# A minibinder against the FAD-binding domain of nitrate reductase

The target is the FAD-binding FR-type domain of nitrate reductase [NADPH] from Phytophthora infestans.

Target sequence: RTKVPIVLISREVVSHDARIFKFALPAKDLRLGLPIGNHVFLYAKINGKTAVRAYTPISSENDEDRGFVSFLIKVYFAGDNPVHPEGGLFSQYLDGLHLGQQIQIKGPLGHFTYY

Starting binder sequence: ENEEPEKLTRAMYEDIGKQMKVELELQLADLKKKLGKEAYERYKRQETRNFENFLAELGREFLPQ

Folding the sequences together gives this model.
């Protein structure tokens, strides 16, 4: 139930509008206690306001992923779609993050455990 | 000076919901270009239901009731 800080450690460009973001959890023995396919909420302050989006991590059960969480995310750029010409607020914020910047993560029921 | 306990006000919840709706509509517009009509309508129903469930989940944990 508690938001946990995570730090962007890598961004892989998959296509013009898709990225894999890898974040470090606050401890190497910490991991998500989520079954594959479950979502988490990402929290960030954008323009002084709290923004929240649900994303499903792409790795949650592998021992090699201990201390990390990764997401495959499509970025919705401004000007790409007339339905909302400003694009996606959260996805563009993520695409603009520098390595070492923090956001926060919360599971649907706050299930983070130390091992 | 310490961070206050997290709480989600009604106004914050509504603003978050608007932002999530914008990204749902962008996602659906993209899927409409890529999928046939029957597949699109199925994904639209699924993603709309997921959106509603996410908002309800967020609201149950943070809104004062």
């Amino acid at each position: 139930r508690t938001k946990v800080p995570i730090v962007l450690i890598s961004r892989e460009v998959v296509s013009h509008d898709a990225r894999i973001f890898k974040f470090a959890l606050p401890a190497k023995d910490l991991r998500l206690g989520l079954p594959i396919g479950n979502h988490v909420f990402l929290y960030a302050k954008i323009n002084g306001k709290t923004a929240v989006r649900a994303y499903t991590p792409i790795s949650s059960e592998n021992d090699e992923d201990r201390g990390f969480v990764s997401f495959l995310i499509k970025v919705y750029f401004a000007g790409d779609n007339p339905v909302h010409p400003e694009g996606g607020l959260f996805s563009q914020y993520l695409d603009g993050l520098h390595l070492g910047q923090q956001i926060q993560i919360k599971g649907p029921l706050g299930h983070f455990t130390y091992y | 000076e310490n961070e206050e306990p997290e709480k989600l006000t009604r106004a914050m919840y509504e603003d978050i919901g608007k932002q999530m709706k914008v990204e749902l509509e962008l996602q659906l517009a993209d899927l409409k270009k890529k999928l046939g009509k029957e597949a699109y309508e199925r994904y639209k129903r699924q993603e709309t239901r997921n959106f509603e469930n996410f908002l309800a989940e967020l609201g149950r944990e943070f809104l004062p009731q």

Nothing here was measured experimentally; all structures and binding effects are computational predictions.

## The middle of helix 1

The first variant, I16L/V22Q, scores far below the starting design, which remains the parent. On the binder's helix 1, I16 rests against target V52 and V22 against target H84. The variant cannot be placed reliably on the target, so its contacts are unknown. Changing the branching at 16 or making 22 polar could each spoil a nonpolar fit, but their effects cannot be separated.

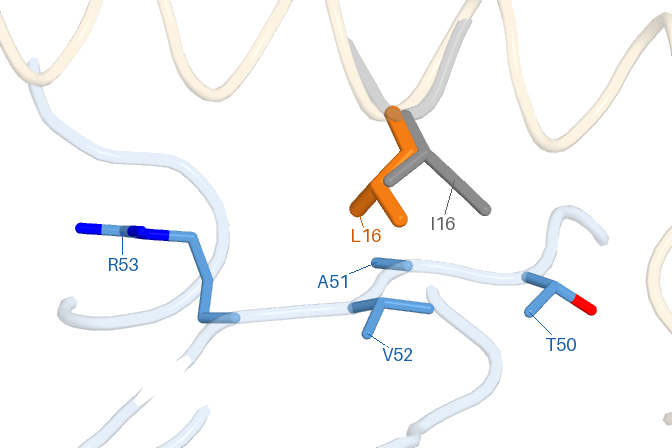
I16L overlaid on the parent's pose, with the old side chain gray, the new one orange, and target T50, A51, V52 and R53 blue. Dashes in these pictures mark polar contacts in a single prediction; only those that persist from model to model count as bonds in the text.

Q19L is predicted to weaken binding greatly. The parent's Q19 lies against target L89, so leucine might seem a natural partner, yet no dependable binding mode emerges. Perhaps a branched side chain needs more room than this part of helix 1 has.

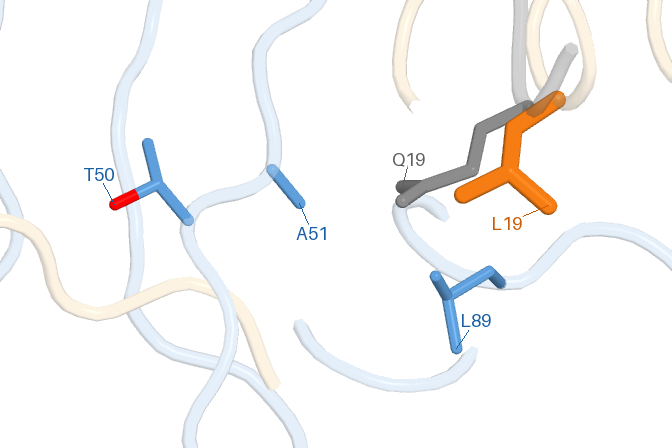
Q19L overlaid on the parent's pose, near target T50, A51 and L89.

E23D is expected to enhance affinity, and this variant becomes the parent. The glutamate on helix 1 forms a salt bridge with target R53, touches R53 and G88, and hydrogen-bonds to the target backbone at L89, F90 and S91. Aspartate keeps only the packing and salt bridge with R53. Lost contacts do not explain a gain, though the shorter acid may let the helix sit more comfortably while preserving the charge pair.

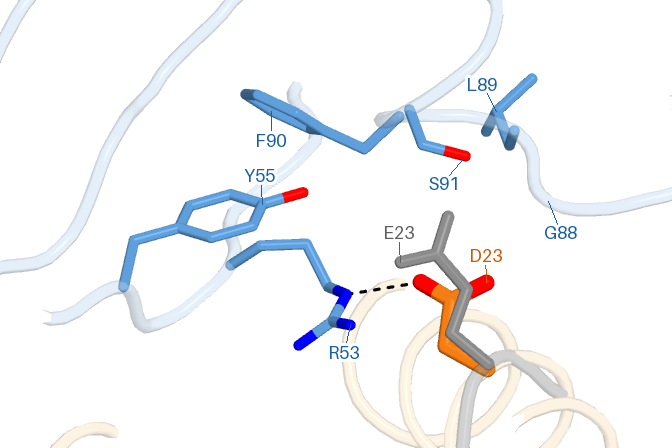
E23D with target R53, Y55, G88, L89, F90 and S91.

## Helix 2 and contacts along helix 1

With E61D, predicted binding is essentially unchanged, and the parent keeps E61. In the parent, this helix 2 glutamate pairs with target R1 and K106, whereas aspartate reaches only K106. The bridge to R1 therefore seems to contribute little.

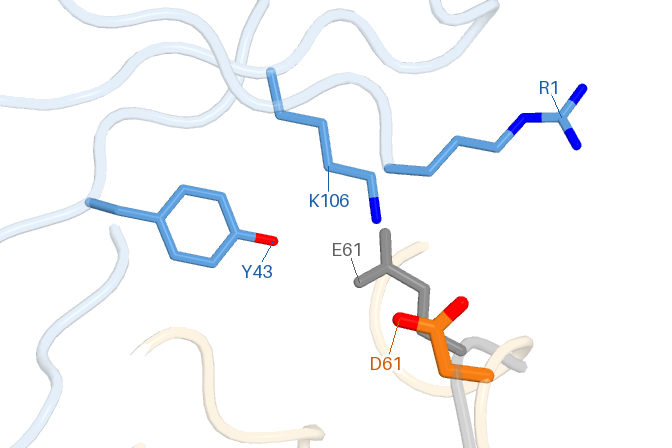
E61D with target R1, Y43 and K106.

K34R/F54M scores about level with the parent and is not carried forward. Arginine at binder position 34, on helix 1, leaves a positive charge near target K74 just as lysine does. On helix 2, F54 lies against target H39, F41 and A54, and methionine keeps H39 and A54 while losing F41. Unless the edits offset each other, the aromatic ring appears dispensable.

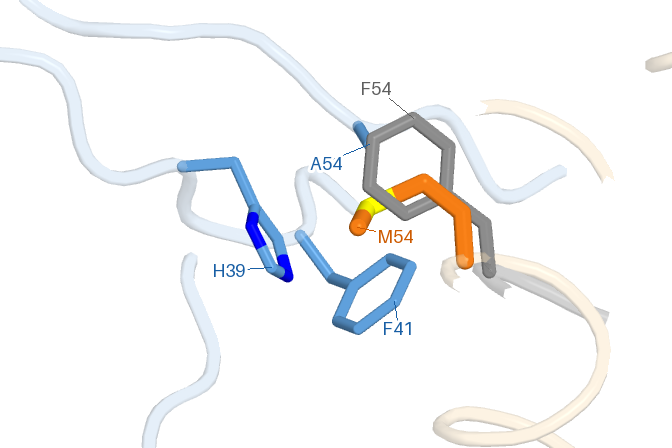
F54M with target H39, F41 and A54.

E25Q/E61W is expected to reduce affinity. Glutamine at 25 on helix 1 preserves the hydrogen bond to target H84. Tryptophan at 61 gives up the salt bridges to target R1 and K106 and instead lies across K106, G107 and P108. Trading an acid for bulk beside these basic residues is a plausible cost, although the charge removed at 25 may also matter.

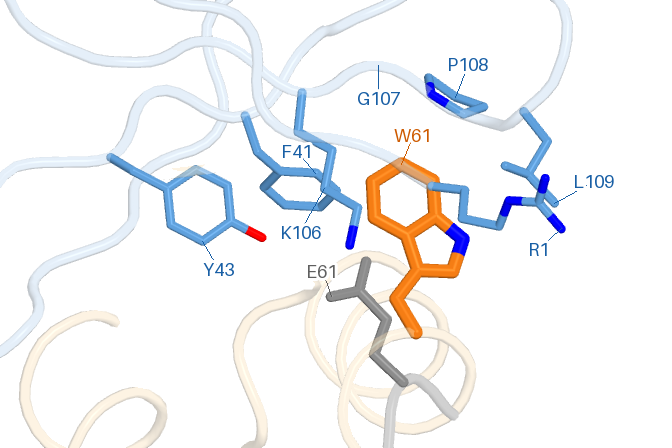
E61W with target R1, F41, Y43, K106, G107, P108 and L109.

For F62D, predicted binding is far weaker. F62, on helix 2, has no persistent target contact in this parent, and the variant yields no trustworthy complex. The contacts do not explain the result; in this sequence, the ring may help hold the binder's own structure together.

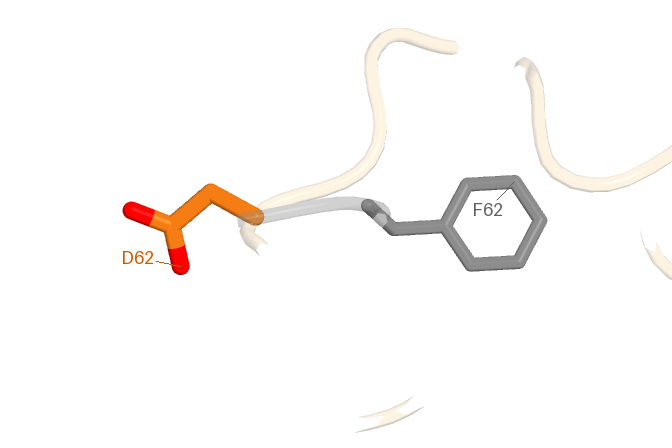
F62D, with no target residue close enough to be drawn.

A29F/L58F is expected to hurt considerably. A29 on helix 1 only grazes target N81 and V83, and phenylalanine settles against both as well as P82. On helix 2, F58 touches target F41 and V52 as leucine does. Elsewhere, however, binder M12 loses target T50 and binder E57 loses target F41. The added bulk at either site may shift the helices, buying local contact at the expense of the overall fit.

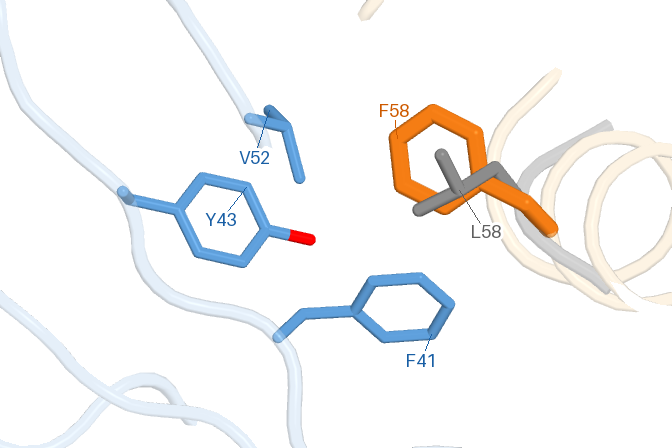
L58F with target F41, Y43 and V52.

E57S/L58Y also scores far below the parent, with no reliable bound structure to inspect. Binder E57 hydrogen-bonds to target H39 and leans on F41, which serine may be too short to do. Tyrosine puts a large ring where L58 fits against target F41 and V52. Both aromatic replacements at 58 thus accompany large losses, suggesting limited space, though neither is tested alone.

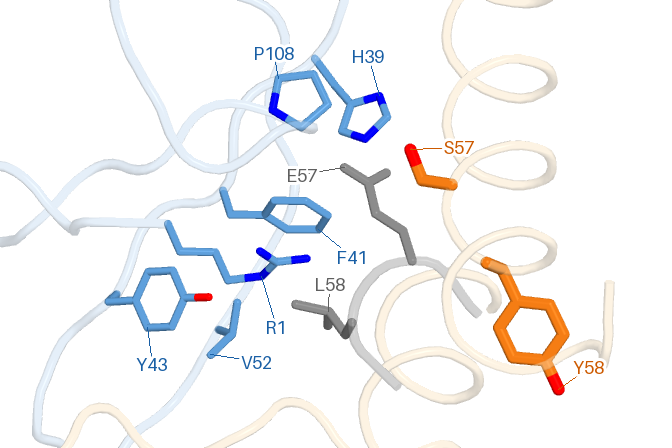
E57S/L58Y with target R1, H39, F41, Y43, V52 and P108.

E6H/V22N is predicted to weaken binding sharply. E6, in the binder's N-terminal loop, just brushes target K3, while V22 rests on target H84; where the variant sits is uncertain. As with V22Q, a polar amide at 22 accompanies a large loss, hinting that H84 prefers a nonpolar neighbor there. Removing an acid near target K3 could contribute too.

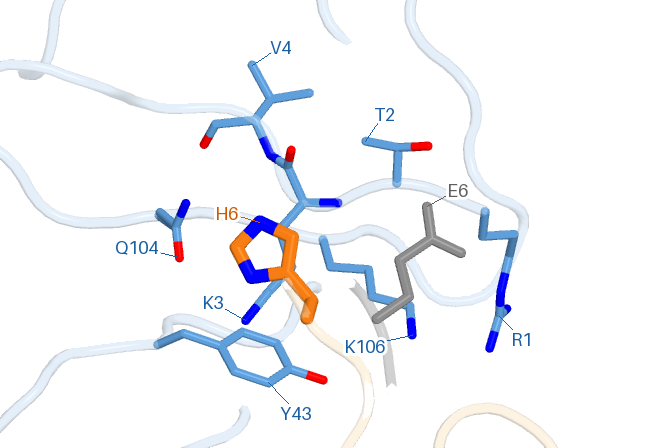
E6H overlaid on the parent's pose, near target R1, T2, K3, V4, Y43, Q104 and K106.

F54N leaves expected affinity about where it is, so F54 stays. In place of the ring's packing against target H39, F41 and A54, asparagine hydrogen-bonds to H39 and still touches F41. The polar contact may compensate for the smaller nonpolar surface.

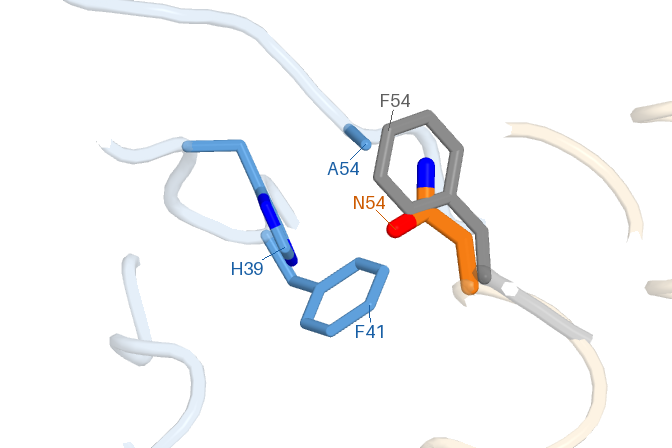
F54N with target H39, F41 and A54.

## Helix 1 and the N-terminal loop

Q19G/Q27K scores above the parent, and both edits are carried forward. Glycine gives up the side-chain contact with target L89, but its backbone hydrogen-bonds to target R53. Position 27 only skims target Y76, as either glutamine or lysine. Glycine usually costs helix stability, yet here it may allow helix 1 a closer approach, which would also fit the result for Q19L. The contacts point to position 19, but this variant does not isolate it.

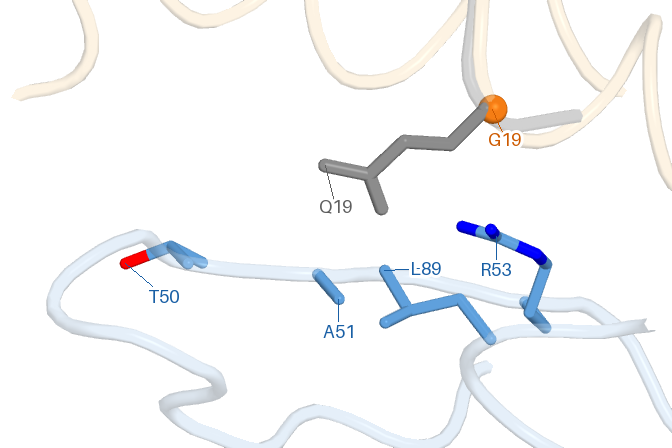
Q19G with target T50, A51, R53 and L89.

E1Q/E4I is predicted to strengthen binding and becomes the new parent. Binder position 1 has no lasting target contact before or after. E4 has none either, but isoleucine nestles against target K3, Y43, A44 and Q104. Binder P5 and E6 also gain backbone hydrogen bonds to target K3, and binder E61 now packs against target K106. A reasonable inference is that a nonpolar anchor draws the loop onto the target, although a contribution from Q1 cannot be excluded.

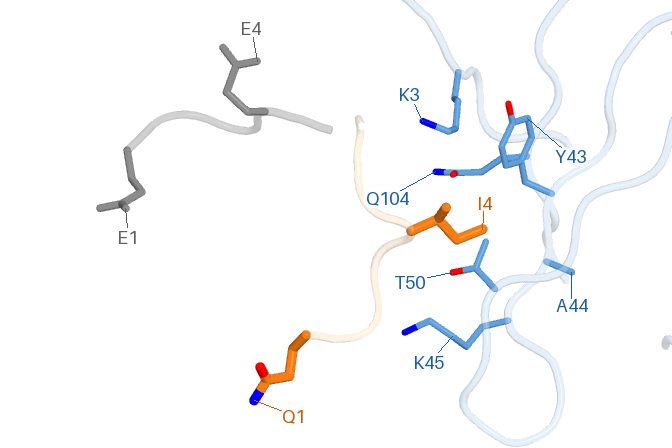
E1Q/E4I, with the old binder overlaid on the new pose, near target K3, Y43, A44, K45, T50 and Q104.

M12Q/K27A makes no appreciable difference to predicted binding, and the parent stands. Binder M12 packs against target T50, which glutamine hardly reaches, while alanine at 27 is as marginal to target Y76 as lysine is. Barring compensation, neither the methionine contact nor the charge at 27 seems essential.

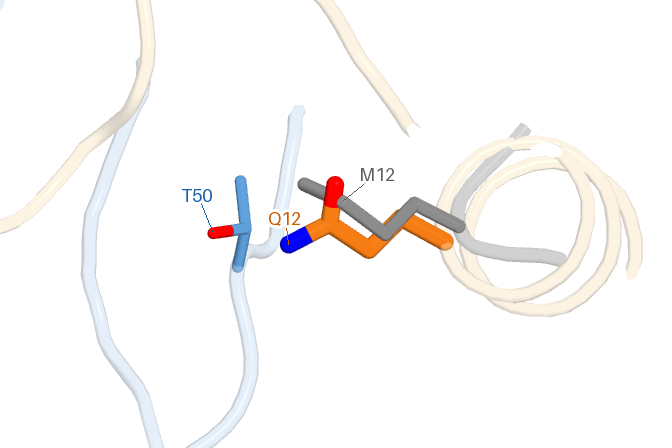
M12Q with target T50.

## The chain ends and the face of helix 1

F62D, now made on the parent carrying Q1, I4, G19 and K27, is expected to help and is kept. Where phenylalanine has no stable contact, aspartate forms salt bridges with target K3 and K106 and both hydrogen-bonds to and packs against target Y43. Binder E61 loses its packing on target K106. An acid suits this basic patch, yet the same edit scores far below the earlier parent. Since binder I4 also touches target K3 and Y43, the anchored loop may organize the site for D62, though any of the intervening edits could be involved.

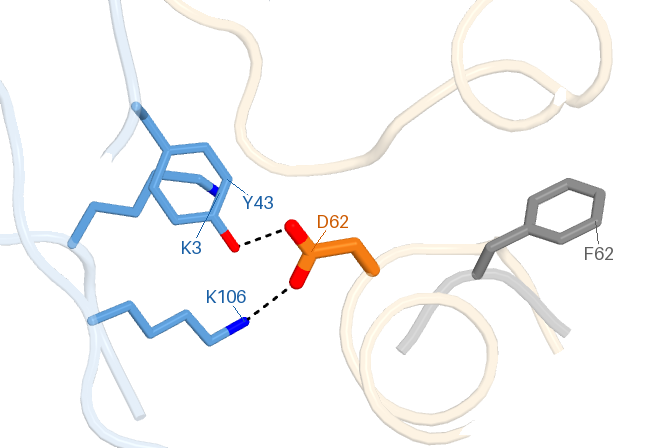
F62D with target K3, Y43 and K106.

Q1M/K27L is expected to reduce affinity greatly, and the variant finds no convincing placement. Binder Q1 makes no consistent target contact and K27 only brushes target Y76, so the contacts offer no explanation. Because alanine is tolerated at 27 alongside M12Q, losing the charge is unlikely to be the whole cause. Larger nonpolar groups at these peripheral sites may favor competing arrangements.

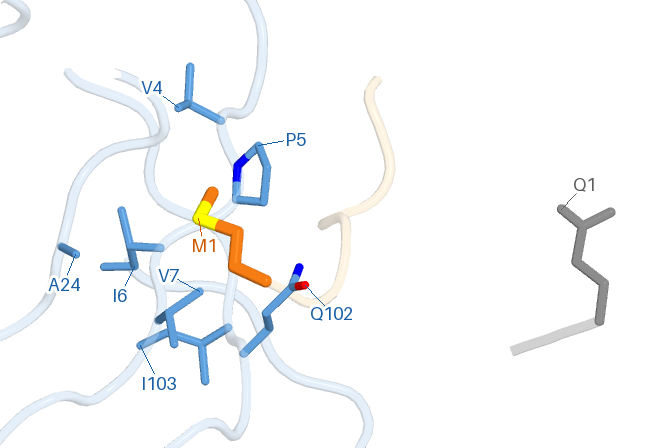
Q1M overlaid on the parent's pose, near target V4, P5, I6, V7, A24, Q102 and I103.

V22I scores on a par with the parent, which keeps valine. Both side chains rest against target H84, so the extra carbon seems to add little. This fits a preference for a branched nonpolar residue at 22, given the large losses in the variants carrying glutamine or asparagine.

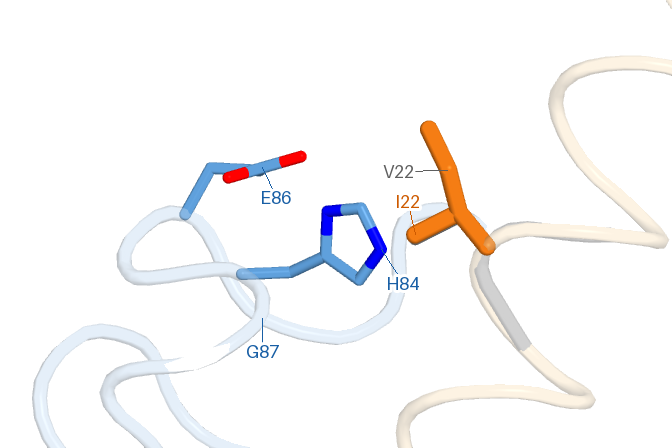
V22I with target H84, E86 and G87.

## The whole interface

The best design carries E1Q/E4I/Q19G/E23D/Q27K/F62D. It scores far above the starting design, and its interface is predicted with confidence.

Final binder sequence: QNEIPEKLTRAMYEDIGKGMKVDLELKLADLKKKLGKEAYERYKRQETRNFENFLAELGREDLPQ

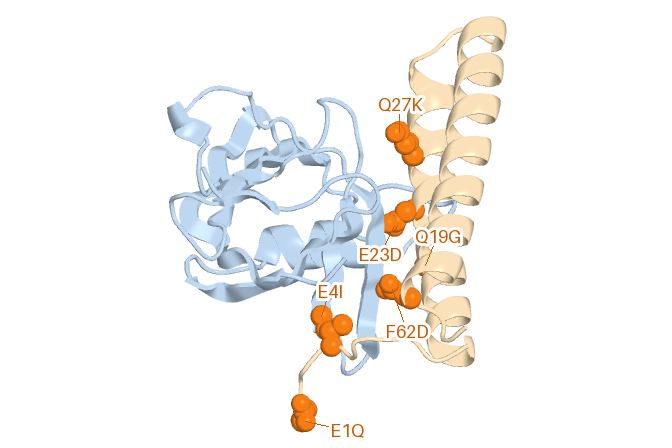
The final complex, with the target pale blue, the binder pale orange, and side chains that differ from the start as orange spheres.

Along helix 1, the predictions favor a close fit around target R53: a short acid at binder position 23 for the salt bridge, and probably glycine at 19 for a backbone hydrogen bond. Valine or isoleucine at 22 suits target H84, which also hydrogen-bonds to binder E25. The best design keeps I16 against target T50 and V52. Binder L26 packs among target Y76, N81, H84 and G87, and binder D15 and D30 pair with target K49 and K74 respectively, but no variant tests those positions.

On helix 2, the predictions favor keeping L58 against target F41 and V52, E57 beside target H39, and an acid of either length at 61. Position 54 is more permissive, accepting phenylalanine, methionine or asparagine. The target patch around K3, Y43 and K106 is best served by both ends of the binder, with a nonpolar side chain at 4, backbone hydrogen bonds from 5 and 6, and aspartate at 62. That aspartate is favored only in the background containing E1Q/E4I and Q19G/Q27K.

The clearest thing to avoid, by these predictions, is leucine at 19. Paired edits also argue, less directly, against aromatic rings at 58, polar amides at 22, tryptophan at 61, and large nonpolar side chains at 1 and 27. Overall, the predictions favor compact side chains and well-placed acids over bulk added to the helices.